Interviewer: The target is Inovirus Gp2 family protein, from Gammaproteobacteria.
Target sequence: MKLPYELSEKEFESLLLAAEKKYDSRISRYMLRRSLAVISDYLENYNRVFALRADLRFAQSHVPGEPDMPTCFQKDDEKAITRAIESLKSQLREEHKRSGRAGESAPLAYIWARERVTGEHPHYHLILLFDKEVYAYLGNYTESDADNMATRIQKAWCSAIGLDYPEYAYLPHFPKNHSAWFTRDDALTLSADYYDFLLRVAYLSKTYSKDSHDGYRNFGTSQLI
Starting binder sequence: MKNFKFDTKEEAKAEYKKYEEKIYKVMHKIDNTDDDDEEEELKDELKDLEEDLEVLEKLAYGR

A model of the two together, with the target as the first chain:
């Protein structure tokens, strides 16, 4: 039996194959199913959703081709993504307190994937879900004294990897199509915009080489609410 | 690697789904452990399950 906002099996299979074609890559079935479960579970609790994509990068830590010549010292261990998420959660709890809004703040829902690249460090792809009634926009991140979602993510990442904000605030990257907005009705009707968002979610489910040189995890999500 | 045998694709799909649930449970345990040794054992278990799931996916879905 299908939960209210989950894709049918036919719709899931269609999305999987469409993503494999679009990205020219094998898509992990279990990762995609888990990612979709995070989204459908979030919709059970919140009608209007703001979804945000961010890509988290490490600084160049050595002169190219010269591994013994460091340019900075950063915390690039497996827990970097966890520390960034916890930092962001802490900032949102404090913003909730300052706002005076009644009740408890919504839990942060997220999906992350680590992409192995040919460079010095991997990249993290991150999708965040927010209650649109509370947070609805990325914000203007070109001003260092702004207090918006972009600057919170920049601070969280800098803190997580032990580099100074705002000097290293450029490390998070927000792609051109970083934001999506959808409702329960979008999910029930599988609207074109919602489908396009799910296709972007599927990007994070690309299978990564089983040869993980460092033994680090390549995929994670928030727990279901 | 386990040696899976099935009479039908539907049996293979059922076993595939069982292994998906095992993976989700291991992921949950990894997220909640404070013991580094336990975490490493769970990550090894996750890797083994992912390998088994790859075999099961081919049997169940032809991929």
């Amino acid at each position: 039996m299908k939960l209210p906002y989950e894709l049918s099996e036919k719709e899931f299979e269609s999305l999987l194959l469409a993503a494999e074609k679009k990205y020219d890559s094998r898509i992990s079935r279990y990762m995609l199913r888990r990612s979709l479960a995070v989204i459908s579970d979030y919709l059970e609790n919140y009608n209007r959703v703001f979804a945000l994509r961010a890509d988290l990068r490490f600084a160049q830590s050595h002169v190219p081709g010269e591994p013994d010549m460091p340019t900075c010292f950063q915390k690039d261990d497996e827990k970097a993504i966890t520390r960034a998420i916890e930092s962001l959660k802490s900032q949102l709890r404090e913003e909730h307190k300052r706002s005076g809004r009644a009740g408890e703040s919504a839990p942060l829902a997220y999906i992350w994937a680590r992409e192995r690249v040919t460079g010095e460090h991997p990249h993290y792809h991150l999708i965040l879900l927010f209650d649109k009634e509370v947070y609805a926009y990325l914000g203007n991140y070109t001003e260092s004294d702004a207090d918006n979602m972009a600057t919170r993510i920049q601070k969280a990442w800098c803190s997580a990897i032990g580099l100074d904000y705002p000097e290293y605030a450029y490390l998070p990257h927000f792609p051109k199509n970083h934001s999506a907005w959808f409702t329960r009705d979008d999910a029930l009707t599988l609207s074109a915009d919602y489908y396009d968002f799910l296709l972007r979610v599927a990007y994070l489910s690309k299978t990564y080489s089983k040869d993980s040189h460092d033994g680090y995890r390549n995929f994670g999500t928030s727990q279901l609410i | 690697m386990k040696n899976f045998k099935f009479d039908t694709k539907e049996e293979a799909k059922a076993e595939y789904k069982k292994y998906e649930e095992k993976i989700y449970k291991v992921m949950h345990k990894i997220d909640n452990t404070d013991d580094d040794d336990e975490e490493e054992e769970l990550k090894d278990e996750l890797k083994d399950l992912e390998e088994d799931l790859e075999v099961l996916e081919k049997l169940a879905y032809g991929r």
Every structure and every effect on binding discussed here is a computer prediction, not a laboratory measurement. The first round puts K29Q on the starting design, in the binder's helix 1. Does K29Q do anything to binding at all?

Designer: Not really; it's predicted to be neutral. K29 has no steady contact with the target, and neither does Q29. The mutation removes a positive charge, but at a spot where the target doesn't seem to feel it. The starting design remains the best design so far.

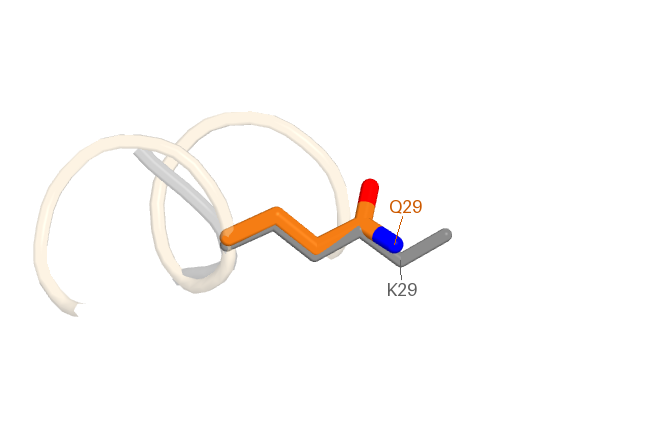
Close-up of K29Q, with the old side chain in gray and the new one in orange; no target residue, which would be blue, is close enough to be drawn. In every panel, a dashed line is a polar contact in that particular model; the text goes by what most predictions agree on, which may be fewer bonds.

Interviewer: The next round tries K17R, also in helix 1 and again on the starting design. Would the K17R variant be a stronger or a weaker candidate for binding the target?

Designer: Neither; the predictions rate it equivalent. K17 makes no steady contact, while R17 forms a salt bridge with the target's E9. But R17 also sits close to the target's R33, another positive charge, and that repulsion may offset the gain. The binder's R63, at the far end of the chain, also loses a hydrogen bond to the backbone of the target's I27. The starting design stays in place.

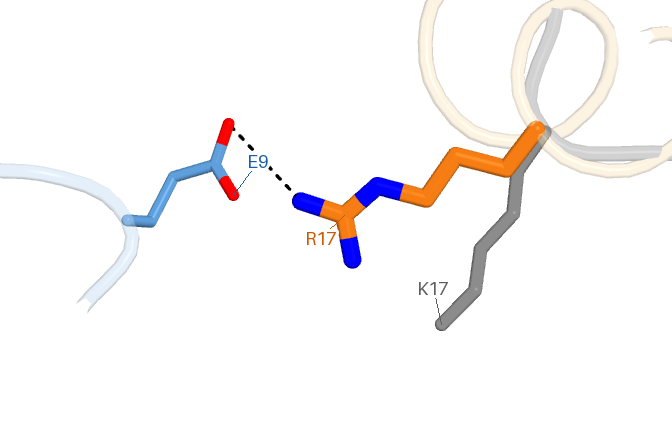
Close-up of K17R, with the target's E9 drawn.

Interviewer: Now D34K, in the loop between the binder's two helices, still on the starting design. In terms of binding, is the D34K variant an improvement or a regression over the best design so far?

Designer: An improvement, by a plain margin in the predictions. The contacts don't really explain it: neither D34 nor K34 steadily touches the target, and the only change is that the binder's H28 now rests against the target's Q223. One possible reason lies within the binder, since D34 belongs to a long run of acidic residues and a lysine may ease the crowding of negative charge. D34K is kept, and later rounds build on it.

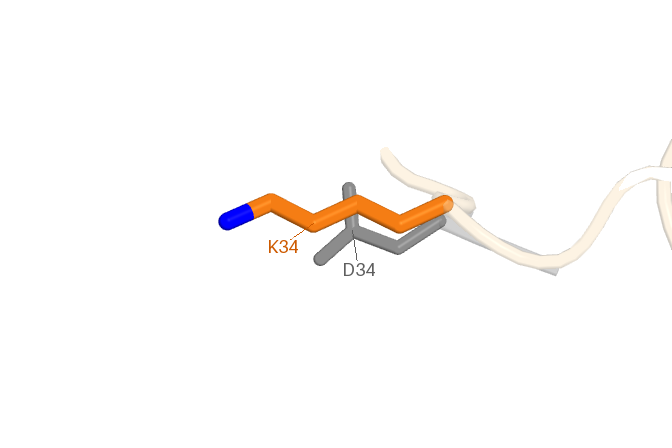
Close-up of D34K; no target residue is close enough to be drawn.

Interviewer: With K34 in place, R63G changes the binder's last residue, in the loop after helix 2. Does R63G do anything to binding at all?

Designer: Yes, it weakens it, by a large margin in the predictions. R63's side chain forms a salt bridge with the target's E20 and a hydrogen bond to the backbone of I27, while its own backbone hydrogen-bonds to R26. G63 keeps no steady contact. Glycine has no side chain to reach the target with, which probably accounts for much of the loss. R63 stays.

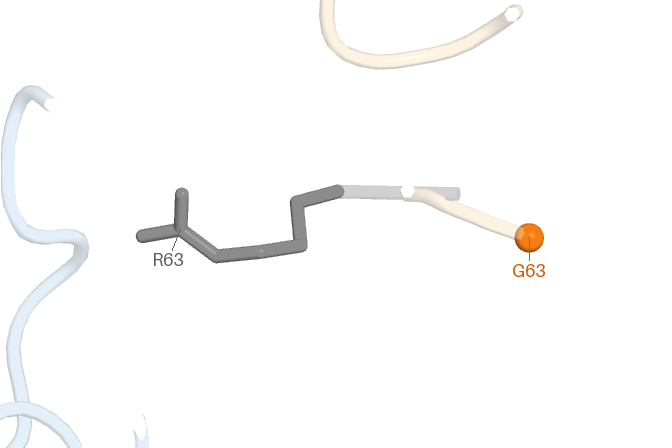
Close-up of R63G, with the old binder laid onto the new pose; no target residue is close enough to be drawn.

Interviewer: I23V is next, in helix 1, on the design carrying K34. Would the I23V variant be a stronger or a weaker candidate for binding the target?

Designer: Stronger, it seems, by a plain margin in the predictions. Both I23 and V23 lie against the target's Y30, so the type of contact is unchanged. Elsewhere the list even shrinks: H28 loses its touch on Q223, and R63 its hydrogen bond to the backbone of I27. Perhaps the slightly smaller valine fits better beside the tyrosine, but the contacts alone don't show why. I23V is carried forward alongside D34K.

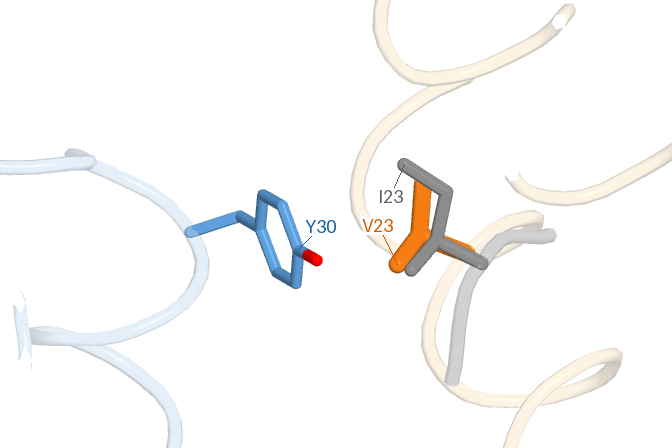
Close-up of I23V, with the target's Y30 drawn.

Interviewer: The following round pairs V23I, which restores the original isoleucine, with R63Y. In terms of binding, is the V23I/R63Y variant an improvement or a regression over the best design so far?

Designer: A regression, and a large one by prediction. I23 still rests on the target's Y30. At the other site, Y63 lies against R26 but no longer has R63's salt bridge with the target's E20. The binder's K43 also loses a hydrogen bond to the backbone of G215. Tyrosine is uncharged, so it can't replace an arginine facing an acid, though the pair can't show how much each mutation contributes. V23 and R63 both stay.

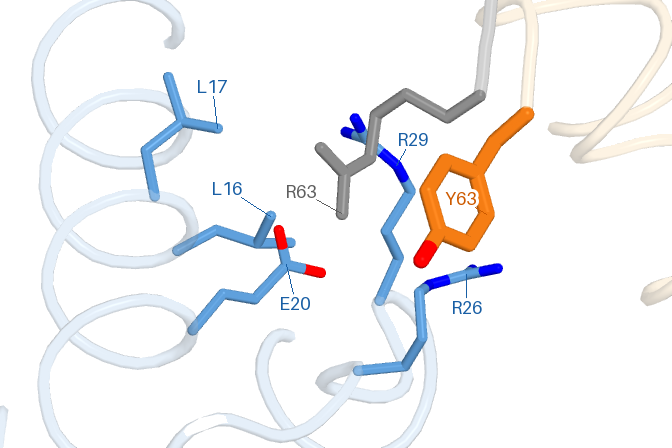
Close-up of R63Y, with the target's L16, L17, E20, R26 and R29 drawn.

Interviewer: Then comes E57P/Y61L, two mutations near the end of helix 2, on the design with V23 and K34. Does E57P/Y61L do anything to binding at all?

Designer: Yes, it weakens it, by a large margin in the predictions. Before the change, E57 forms salt bridges with the target's R26 and R29, and Y61 lies against R29. Afterward, the prediction doesn't settle on a reliable placement, so new contacts can't be read. Proline tends to disrupt helices and carries no negative charge, a likely problem here, but Y61L may matter too. Neither mutation is kept.

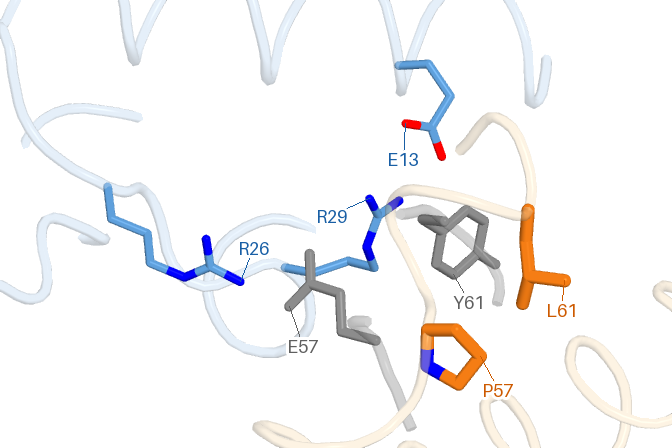
Close-up of E57P/Y61L, with the variant laid onto the earlier design's pose and the target's E13, R26 and R29 drawn.

Interviewer: On that same best design, H28D/E40K changes one residue in each helix. Would the H28D/E40K variant be a stronger or a weaker candidate for binding the target?

Designer: Stronger, it seems, by a plain margin in the predictions. H28 has only a marginal contact with the target's Q223; D28 rests against Q223 and forms a salt bridge with R34. In helix 2, E40 sits near the target's E78, negative beside negative, and K40 has no steady contact. Both changes suit the charges nearby, but they arrive together, so the credit can't be divided. R63 also regains its hydrogen bond to the backbone of I27. Both mutations join V23 and K34 in the best design so far.

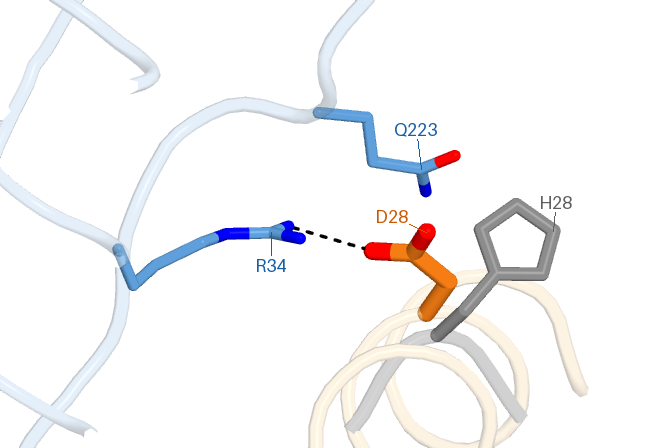
Close-up of H28D, with the target's R34 and Q223 drawn.

Interviewer: E57D returns to position 57, now on the design with D28 and K40. In terms of binding, is the E57D variant an improvement or a regression over the best design so far?

Designer: Neither; it's predicted to perform on par. D57 keeps the salt bridges that E57 makes with the target's R26 and R29. Aspartate is shorter but has the same negative charge, which seems to be enough. The binder's Y16 also picks up a hydrogen bond to the backbone of Y30, with no visible benefit. E57 stays.

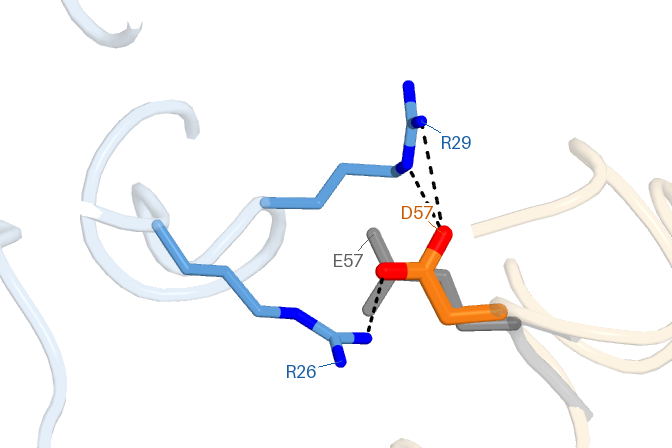
Close-up of E57D, with the target's R26 and R29 drawn.

Interviewer: L46Y puts an aromatic residue in the middle of helix 2. Does L46Y do anything to binding at all?

Designer: Not really; it's predicted to be neutral. L46 has only a marginal contact with the target's R217, while Y46 lies against Y30 and hydrogen-bonds to it. That looks like a gain on paper, yet the prediction doesn't reward it, and the contacts don't say why. L46 stays.

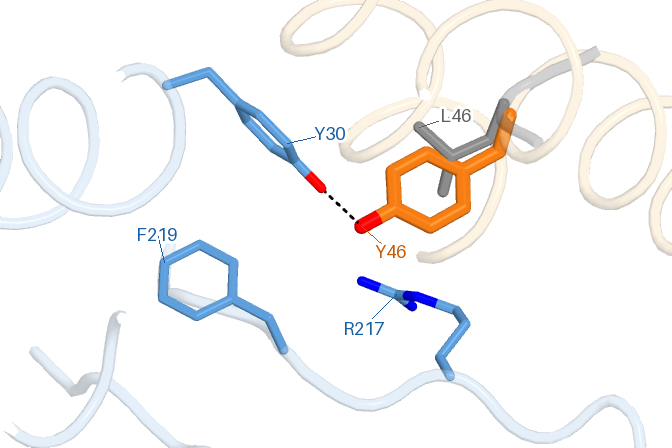
Close-up of L46Y, with the target's Y30, R217 and F219 drawn.

Interviewer: E20H moves to the binder's own E20, in helix 1. Would the E20H variant be a stronger or a weaker candidate for binding the target?

Designer: Weaker, it seems, and by a large margin in the predictions. The binder's E20 rests on the target's Y30 and forms a salt bridge with R33. H20 instead lies against R34 and L224, and the whole binder shifts its pose. Contacts are lost elsewhere too, including E57's salt bridge with R26. Histidine lacks glutamate's negative charge, so it's a poor partner for R33. E20 stays.

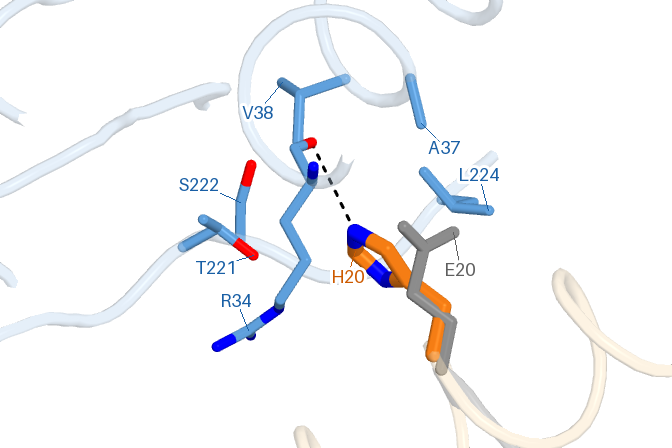
Close-up of E20H, with the old binder laid onto the new pose and the target's R34, A37, V38, T221, S222 and L224 drawn.

Interviewer: The next round combines M27E/D28T, side by side in helix 1. In terms of binding, is the M27E/D28T variant an improvement or a regression over the best design so far?

Designer: A regression, and a large one by prediction. M27 rests on the target's F219; E27 turns to Y30 instead, touching it and hydrogen-bonding to it. D28 has its salt bridge with R34, whereas T28 keeps only the contact with Q223. Y24 also loses its contacts with Y30. Swapping a greasy side chain for a charged one beside F219, and removing the charge facing R34, both look unfavorable, but this round can't separate them. M27 and D28 stay.

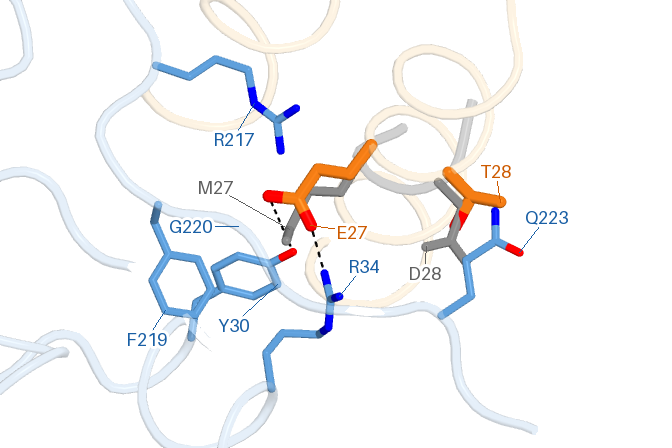
Close-up of M27E/D28T, with the target's Y30, R34, R217, F219, G220 and Q223 drawn.

Interviewer: K17R comes back, this time with L56I in helix 2. Does K17R/L56I do anything to binding at all?

Designer: Not really; it's predicted to be neutral. As before, R17 gains a salt bridge with the target's E9 while crowding the positive R33. Position 56 has no steady contact with either residue, and leucine and isoleucine are similar in size and greasiness. Some contacts shift elsewhere, with R63 losing two of its own, but the balance comes out level. K17 and L56 stay.

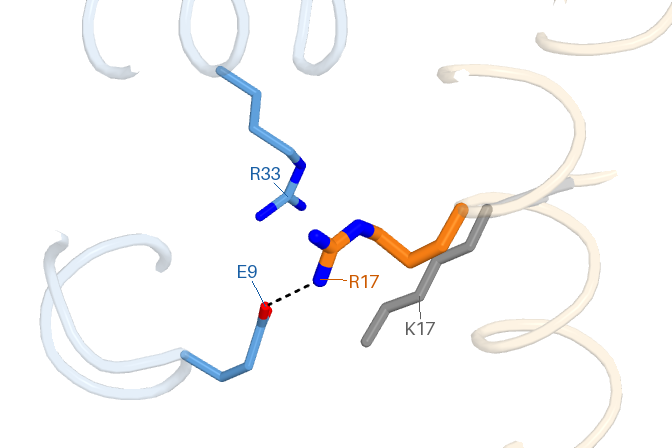
Close-up of K17R, with the target's E9 and R33 drawn.

Interviewer: E20L is another replacement for the binder's E20. Would the E20L variant be a stronger or a weaker candidate for binding the target?

Designer: Weaker, it seems, again by a large margin in the predictions. L20 still touches the target's Y30 and R33, but the salt bridge with R33 is gone. Leucine can fill space, yet it can't offer a charge to an arginine. E20 stays.

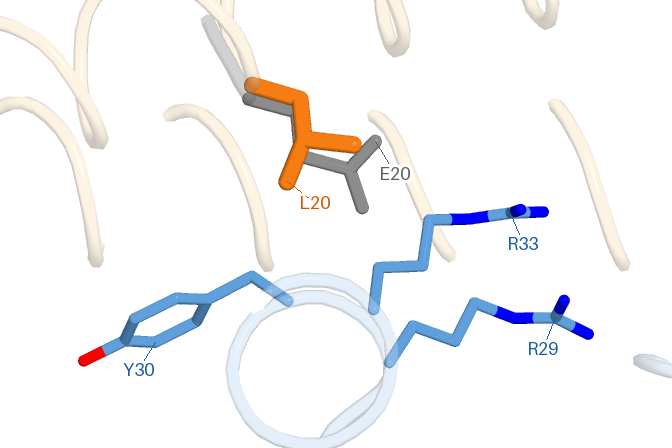
Close-up of E20L, with the target's R29, Y30 and R33 drawn.

Interviewer: E20P tries proline at the same position. In terms of binding, is the E20P variant an improvement or a regression over the best design so far?

Designer: A regression, with a large predicted loss. P20 still rests on the target's Y30 but has no salt bridge with R33, and R63 loses some of its contacts at the other end. The missing charge is the likely common thread with the other replacements here, and proline may also disturb the helix. E20 stays.

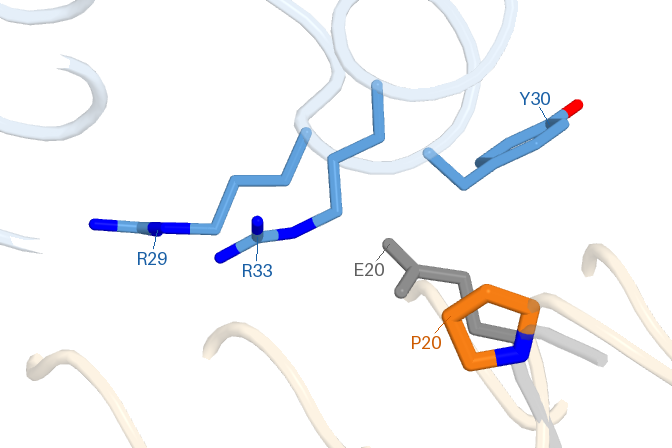
Close-up of E20P, with the target's R29, Y30 and R33 drawn.

Interviewer: R63M replaces the binder's last residue with a long but uncharged one. Does R63M do anything to binding at all?

Designer: Yes, it weakens it, by a plain margin in the predictions. R63 touches the target's L16 and R26, forms a salt bridge with E20, and hydrogen-bonds to R26 and I27. M63 holds none of these steadily. Methionine has length but no charge for E20, which probably matters. R63 stays.

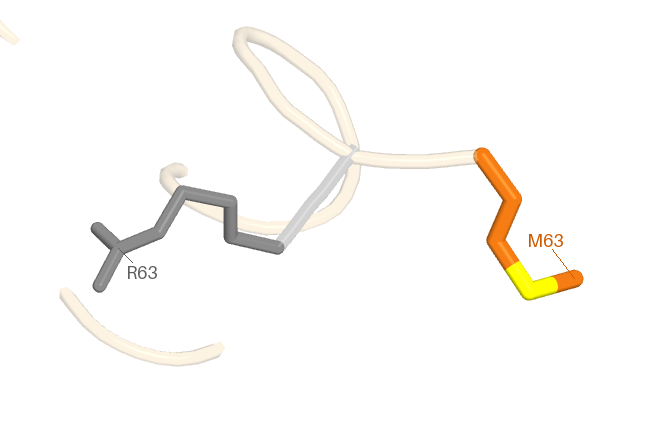
Close-up of R63M, with the old binder laid onto the new pose; no target residue is close enough to be drawn.

Interviewer: So which design comes out on top?

Designer: The one carrying I23V, H28D, D34K and E40K, predicted to be far better than the starting design.
Final binder sequence: MKNFKFDTKEEAKAEYKKYEEKVYKVMDKIDNTKDDDEEKELKDELKDLEEDLEVLEKLAYGR

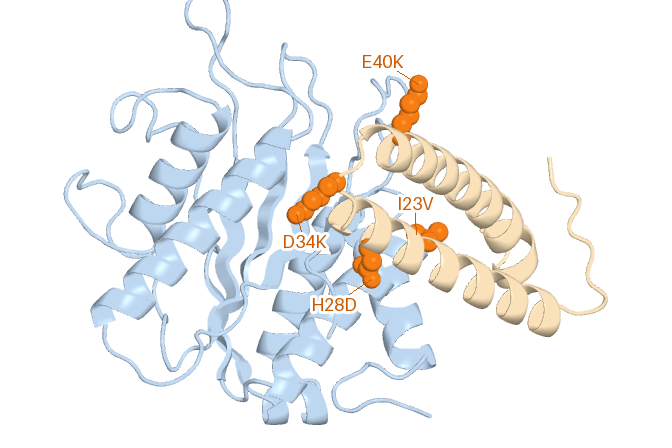
The whole final complex, with the target in pale blue, the binder in pale orange, and the side chains that differ from the start, at positions 23, 28, 34 and 40, as orange spheres.

Interviewer: What does this target want from a binder?

Designer: Above all, the predictions favor negative charge facing its arginines. The binder's E20, opposite R33, is the clearest case: histidine, leucine and proline all do far worse there. Position 57, facing R26 and R29, accepts glutamate or aspartate; proline fares badly, though only tested alongside Y61L. D28, opposite R34, fits the same pattern, but it was never tested alone.

At the end of the chain, the predictions favor arginine at 63, close to the target's E20. Glycine and methionine both lose there, as does tyrosine when paired with V23I.

The target's Y30 and F219 call for well-fitted, mostly greasy neighbors. Valine is favored over isoleucine at 23, and M27 looks worth keeping beside F219, though its only test also changed D28.

Some positions are forgiving: 17 takes lysine or arginine, 29 lysine or glutamine, and 46 leucine or tyrosine. Lysine is favored at 34 without touching the target, so a residue away from the interface can still matter.

As for what to avoid, the predictions advise against removing the charge at 20 or 63, and against proline in the helices at the positions tried. It's also unwise to count a new contact as a gain in itself: R17 and Y46 both add contacts, and neither is predicted to bind better.